# Minibinder design against a Bacteroidota RelE/ParE family toxin

The target was a type II toxin-antitoxin system RelE/ParE family toxin from Bacteroidota, or possibly one domain of it.

Target sequence: MELKIFWSQLAEDQLIDIFQAGVKIAKKIVTDIVDKTIDIDKNPKIGQTEELLKDRKQEFRYLVSSNYKIIYYINLETQRIVIANVFDTRQNPEKLSETK

Starting binder: SALEEIRRTIAEFRRLRREGDAEGARRVAERLLELAERNASDLDIDTLREIASAILEAADVGYDVKAGLKRLRDIARRAGITDTAAVYRDVPD

Folding the sequences together gives this model.
Amino acid sequence: MELKIFWSQLAEDQLIDIFQAGVKIAKKIVTDIVDKTIDIDKNPKIGQTEELLKDRKQEFRYLVSSNYKIIYYINLETQRIVIANVFDTRQNPEKLSETK
Amino acid sequence: SALEEIRRTIAEFRRLRREGDAEGARRVAERLLELAERNASDLDIDTLREIASAILEAADVGYDVKAGLKRLRDIARRAGITDTAAVYRDVPD
Repeated sequence: MELKIFWSQLAEDQLIDIFQAGVKIAKKIVTDIVDKTIDIDKNPKIGQTEELLKDRKQEFRYLVSSNYKIIYYINLETQRIVIANVFDTRQNPEKLSETK
Repeated sequence: SALEEIRRTIAEFRRLRREGDAEGARRVAERLLELAERNASDLDIDTLREIASAILEAADVGYDVKAGLKRLRDIARRAGITDTAAVYRDVPD
């Protein structure tokens, strides 16, 4: 089974927002986040279950890079690893509910 | 070719930026995105990364980088790239 990485609009918007902090520092942060996602297709269950979203049918998991949770799930119908959110853990955890 | 025109436009942007012509540099950054939008199906990941690098540099001249990167995301999707965040990976300074 071959799974392809797919970035949701929310996740991409969060990456783009990181660049507002300064282009040089943001390049490193964004590169580290993208690099974390490279191995998910080889080990889709590598991330921890996201307990704050456990009532969702997607079965969200996460990886951590710097201050960010990379929220993802596997969509077998489309054969995609969906990167659903890049969540800044310094903000209110209730905002994690915006993950779609 | 469209790729040659894109590379010349990036070079013109960088020249105007070095010269301190912020308004000129902003205009050329906008022209770069318009050119990329018109030619989206011809672009590859390496060209998109070069464009992303130039758009990120445009922060220094007051260009709306957030809007520019959102447009570039849409361009990458039209070019058939599904892992669109890879465009931002290893972006040159």

All structures and binding effects here were predicted by computation, not measured in a laboratory.

Step 1. The binder mutations were K to R at position 66, D to R at 83 and Y to H at 88. K66 had formed a salt bridge with target D17, D83 had touched target I5 and hydrogen-bonded to W7, and Y88 had rested on target F19. The variant was predicted to bind far worse than the starting baseline. It had no reliable pose, so the cause was unclear.

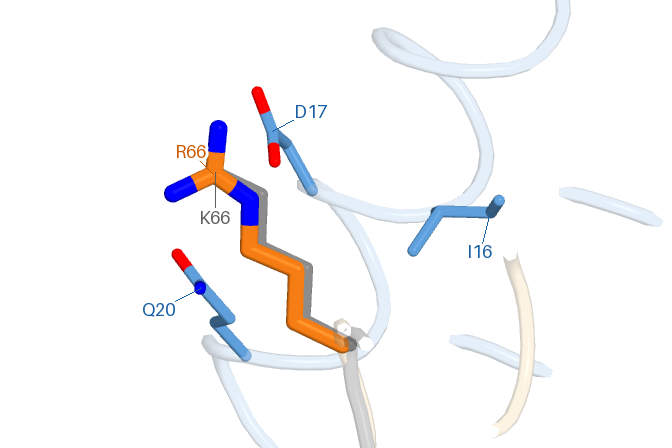
K to R at 66 near target I16, D17 and Q20, with the old side chain gray, the new one orange and target residues blue. Throughout, dashed lines are the polar contacts of just the one model drawn; the text goes by what most predictions agree on, which may be fewer bonds.

Step 2. R became E at position 73, D became Y at 83 and Y became H at 88. R73, in helix 4, had paired with target E12 and D13. When these were modeled, the complex was greatly destabilized. Its arrangement was uncertain, but a carboxylate facing acidic residues would plausibly be repelled.

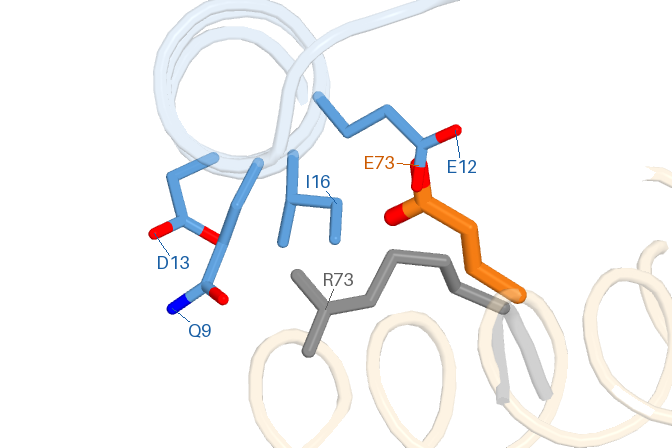
R to E at 73 near target E12 and D13.

Step 3. The mutations were L to F at position 69, D to K at 90 and D to R at 93. L69 had lain against target I16 and F19, the D90 backbone had hydrogen-bonded to target T31, and D93 had grazed target K27. Predicted affinity fell. No dependable pose emerged, though phenylalanine may have been too bulky.

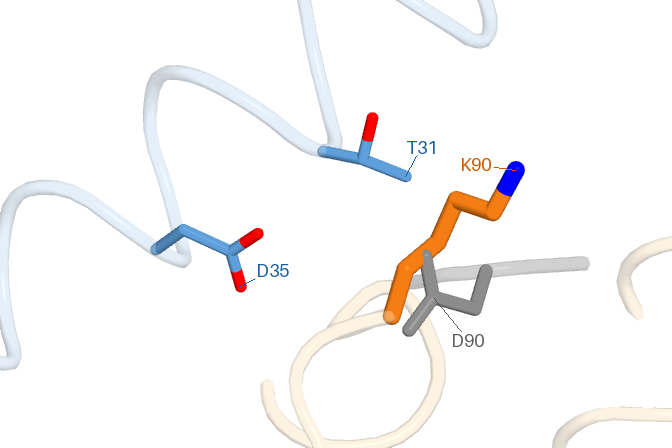
D to K at 90 near target T31 and D35.

Step 4. K became R at position 66, opposite target D17, and V became L at 91, a tail position touching target K27 and bonded to it through the backbone. This variant was predicted to bind better and became the baseline. R66 kept the salt bridge and also lay against target I16 and Q20, while L91 still touched K27 but lost the hydrogen bond. Arginine's longer reach may have helped, though neither mutation was tried alone.

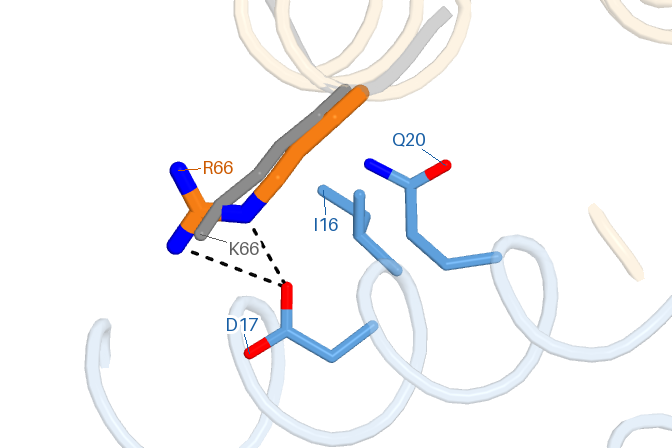
K to R at 66 near target I16, D17 and Q20.

Step 5. D became E at position 46, away from the interface, and R became K at 89, which had touched target V34 and paired with D35. The modeled complex was stabilized, and both mutations were kept. K89 preserved those contacts and touched target T31. However, binder D90 now sat near the like-charged target D35, and R66 left target Q20, so the contacts did not clearly explain the gain.

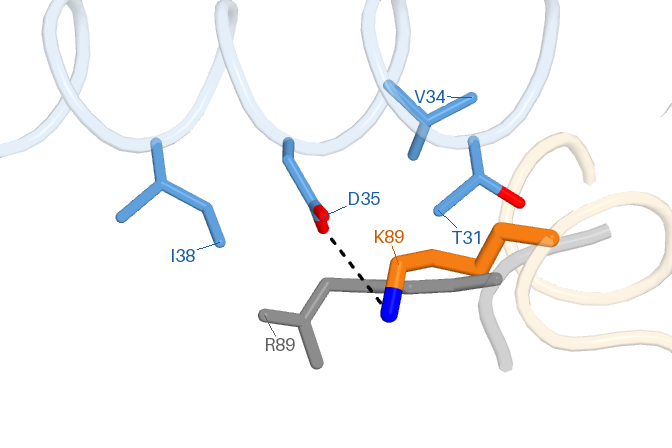
R to K at 89 near target T31, V34 and D35.

Step 6. The mutations were L to I at position 69, Y to H at 88 and L to I at 91. L69 and Y88 had covered target I16 and F19, and L91 had met target F19 and K27. Predicted affinity dropped sharply. The pose was unreliable, but reshaping so much of the cover over F19 may have spoiled the hydrophobic fit.

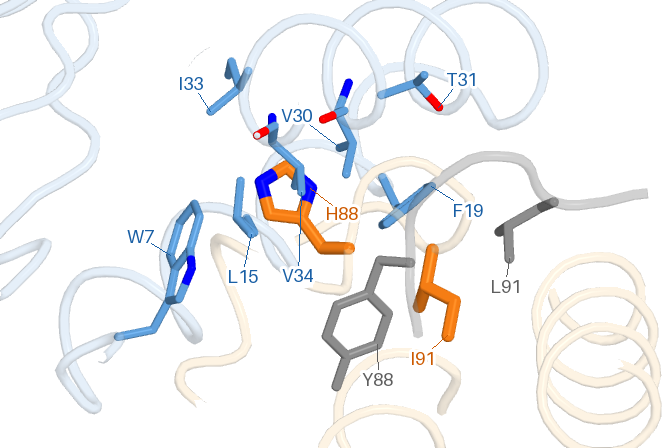
L to I at 91 and Y to H at 88 near target F19, V30 and T31.

Step 7. L became K at position 69, R became Y at 77 and D became E at 90. The old residues had respectively touched target I16 and F19, paired with target E12, and bonded through the backbone to target T31. The variant was predicted to bind far worse, with no trustworthy pose. A charge against a hydrophobic patch was one plausible cause.

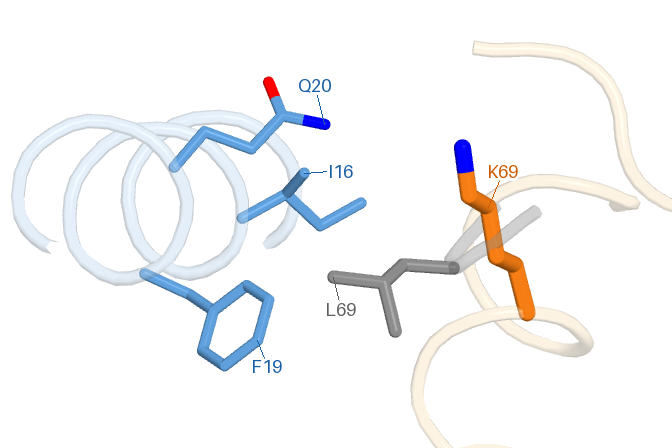
L to K at 69 near target I16, F19 and Q20.

Step 8. The mutations were T to S at position 9, A to V at 29 and A to M at 76, none of which had steadily touched the target. The modeled complex was stabilized, and this became the baseline. The new residues also stayed off the interface. Binder R66 and K70 gained contact with target I16, while Y88 lost it and K89 lost its salt bridge. Any benefit was probably indirect, perhaps through the binder's own packing.

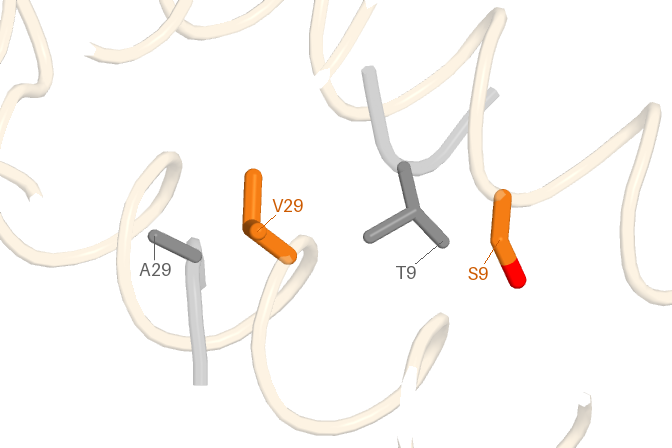
T to S at 9 and A to V at 29, with no target residue close enough to draw.

Step 9. R became L at position 73, which had paired with target E12 and D13, and A became G at 85, which had rested on target W7. Predicted affinity fell steeply, and the binder could not be placed with confidence. Leucine cannot form salt bridges, and glycine may have loosened helix 5.

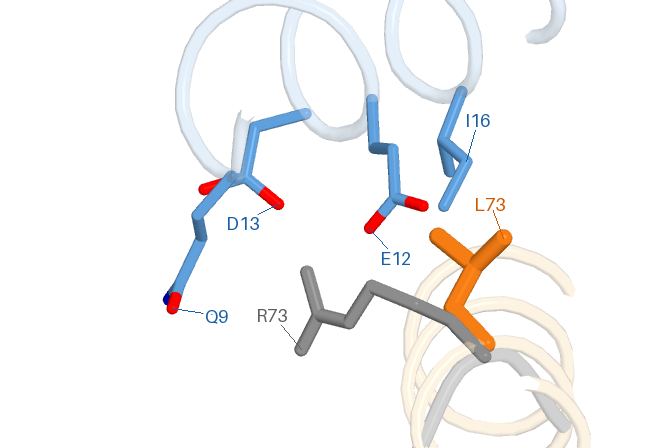
R to L at 73 near target Q9, E12 and D13.

Step 10. R became M at position 66, D became Y at 83 and K returned to R at 89. These positions had respectively met target I16, D17 and Q20, target I5 and W7, and target V34. The variant was predicted to bind far worse. Its pose was uncertain, but losing the charge opposite D17 may have contributed.

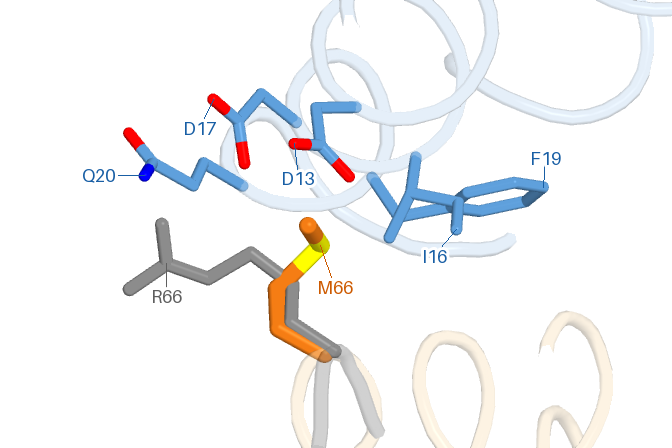
R to M at 66 near target I16, D17 and Q20.

Step 11. L became I at position 56, which had touched target F19 and V23, and A became R at 85, beside target W7. The modeled complex was strongly destabilized and had no reliable arrangement. Arginine may have been too large for a space that suited alanine.

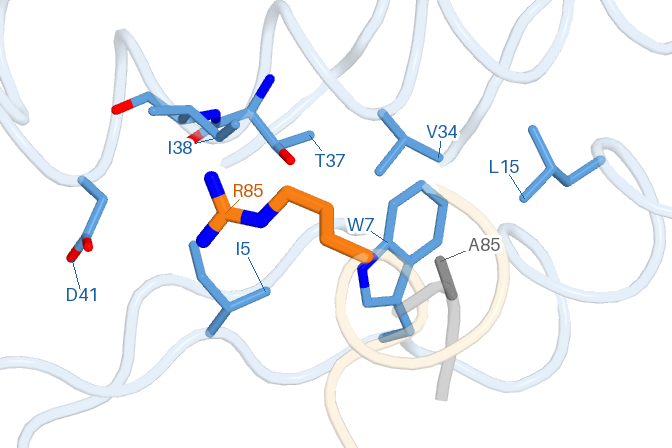
A to R at 85 near target W7, L15 and V34.

Step 12. A became I at position 59, which had brushed target V23, and R became E at 77, which had paired with target E12 and bonded to the W7 backbone. Predicted affinity fell sharply. I59 only skimmed the target, E77 made no steady contact, and binder L69 and K70 lost hydrophobic contacts. Repulsion between E77 and target E12 may have disturbed helix 4.

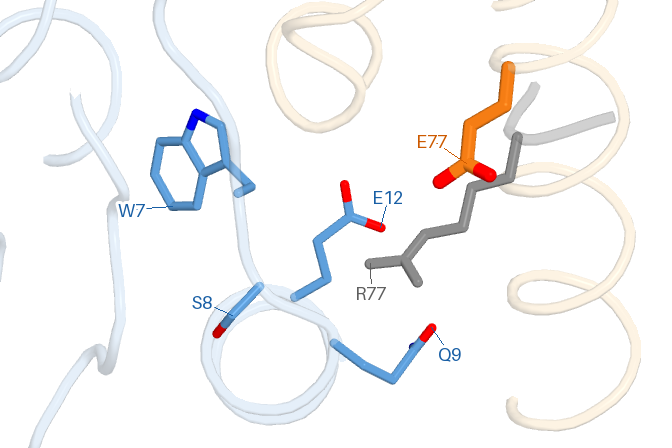
R to E at 77 near target W7 and E12.

Step 13. The mutations were A to L at position 59, near target V23, K to M at 70, against target I16, and D to L at 83, beside target I5 and W7. The variant was predicted to bind far worse. Without a dependable pose the cause stayed open, though leucine could not replace aspartate's hydrogen bond to W7.

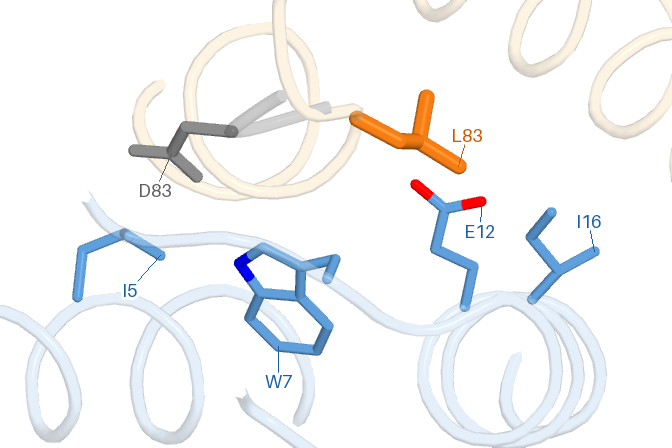
D to L at 83 near target I5 and W7.

Step 14. T became K at position 82, D became T at 83 and Y became I at 88. T82 and D83 had held the target strand from I5 to W7 with hydrogen bonds, and Y88 had touched target L15, F19 and V30. The modeled complex was destabilized. The strand hydrogen bonds disappeared and the smaller I88 no longer reached L15, either of which could have mattered.

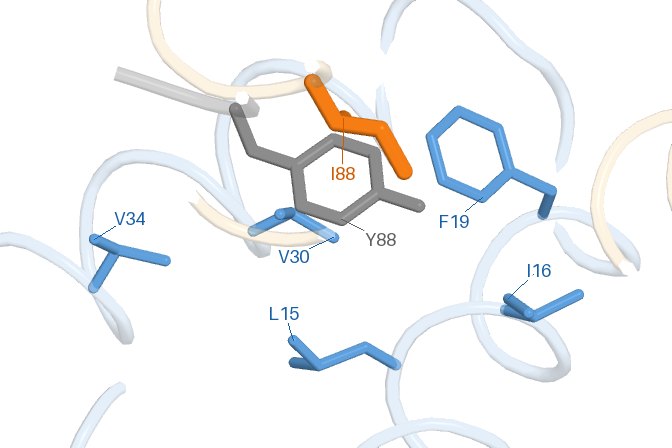
Y to I at 88 near target L15, F19 and V30.

Step 15. R became K at position 66, R became N at 77 and K became M at 89. Their partners had included target D17, E12 and V34, respectively. Predicted affinity dropped greatly. K66 kept its salt bridge but left target I16, and N77 and M89 made only glancing contact. Binder R73 lost its salt bridge to target E12 and T82 its strand hydrogen bonds, suggesting a wider loosening.

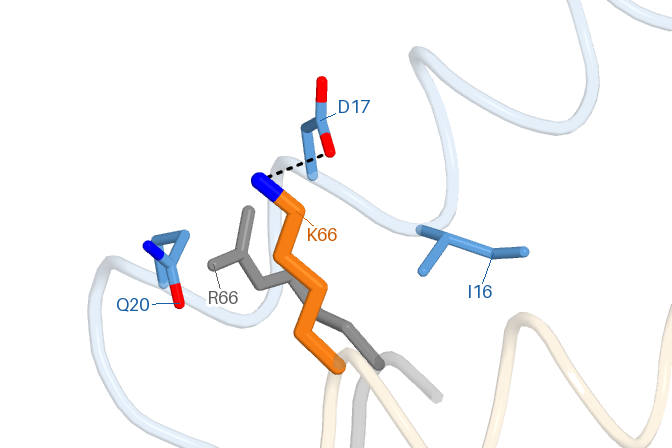
R to K at 66 near target I16, D17 and Q20.

Step 16. R became K at position 66, which had met target I16, D17 and Q20, and D became Y at 83, which had met target I5 and W7. The variant was predicted to bind worse. K66 retained D17 and Q20, but Y83 made no steady contact and neighboring T82 lost its hold on target I5 and F6. The bulky ring may have displaced this loop.

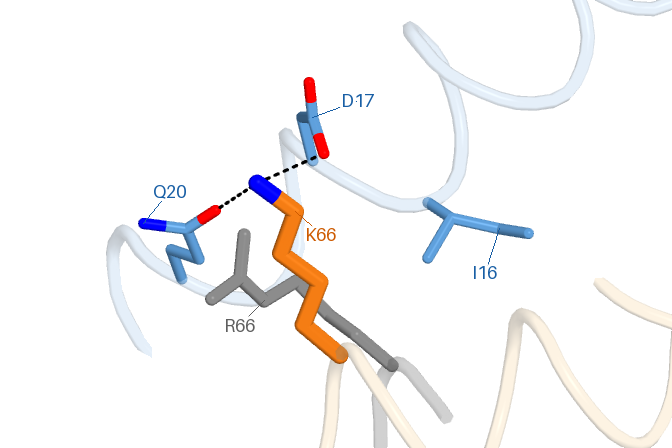
R to K at 66 near target I16, D17 and Q20.

Step 17. The mutations were A to V at position 54, R to L at 77 and A to V at 86. Only R77 had steadily contacted the target, at E12 and the W7 backbone. The modeled complex was greatly stabilized, and this became the baseline. The valines stayed off the interface and L77 merely brushed target F6. Binder R66 added a salt bridge to target D13 and a hydrogen bond to Q20, and K70 reached target Q9, although L69 left target F19. Helix 4 may have settled into a better position. The R77 salt bridge was evidently dispensable here, so its loss alone was unlikely to explain steps 12 and 15.

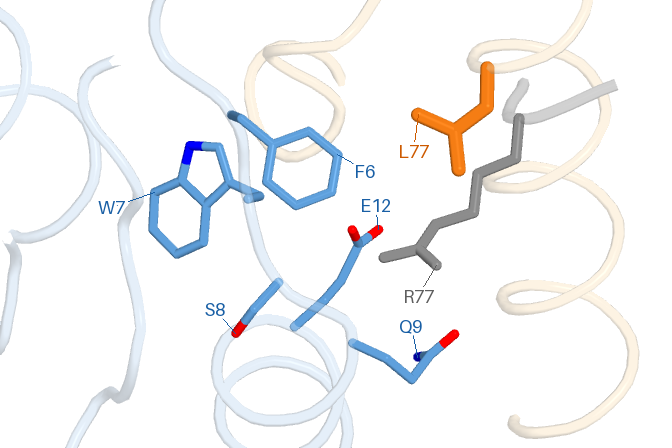
R to L at 77 near target F6, W7 and E12.

Step 18. R became K at position 73, A became Y at 85 and P became L at 92. R73 had engaged target W7, Q9 and E12, A85 had rested on W7, and the P92 backbone had bonded to target K27. Predicted affinity fell steeply, with no reliable pose. Lysine offers fewer hydrogen-bond donors than arginine, and tyrosine may have crowded W7.

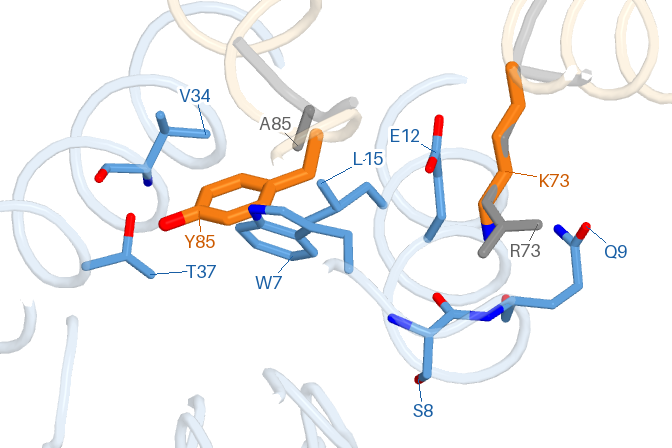
R to K at 73 and A to Y at 85 near target W7, Q9 and E12.

The best design came from step 17 and carried the mutations of steps 4, 5, 8 and 17. It had a confidently modeled interface and was predicted to bind far better than the start.

Final binder: SALEEIRRSIAEFRRLRREGDAEGARRVVERLLELAERNASDLDIETLREIASVILEAADVGYDVRAGLKRLRDIMLRAGITDTAVVYKDLPD

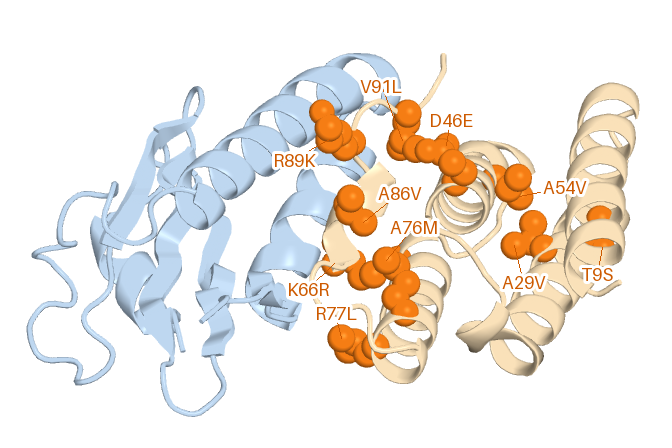
The final complex, with the target pale blue, the binder pale orange and side chains that differ from the start as orange spheres.

The predictions favored positive residues along binder helix 4, facing the target's acidic E12, D13 and D17: arginine at 66 and 73, and lysine at 70. They favored binder L56, L69, Y88 and L91 over the hydrophobic patch around target I16 and F19. Small polar T82 and D83 held the target strand from I5 to W7, T84 bonded to target E12, and a small alanine at 85 fitted against target W7. In the binder's tail, K89 paired with target D35, while the backbone at 90 and 92 bonded to target T31 and K27. Leucine at 77 and larger hydrophobic residues off the interface accompanied predicted gains.

The predictions disfavored variants with acidic residues at 73 or 77, histidine at 88, or any tested replacement of L69, R73, D83 or A85. Every step combined mutations, so these preferences remain inferences about individual positions.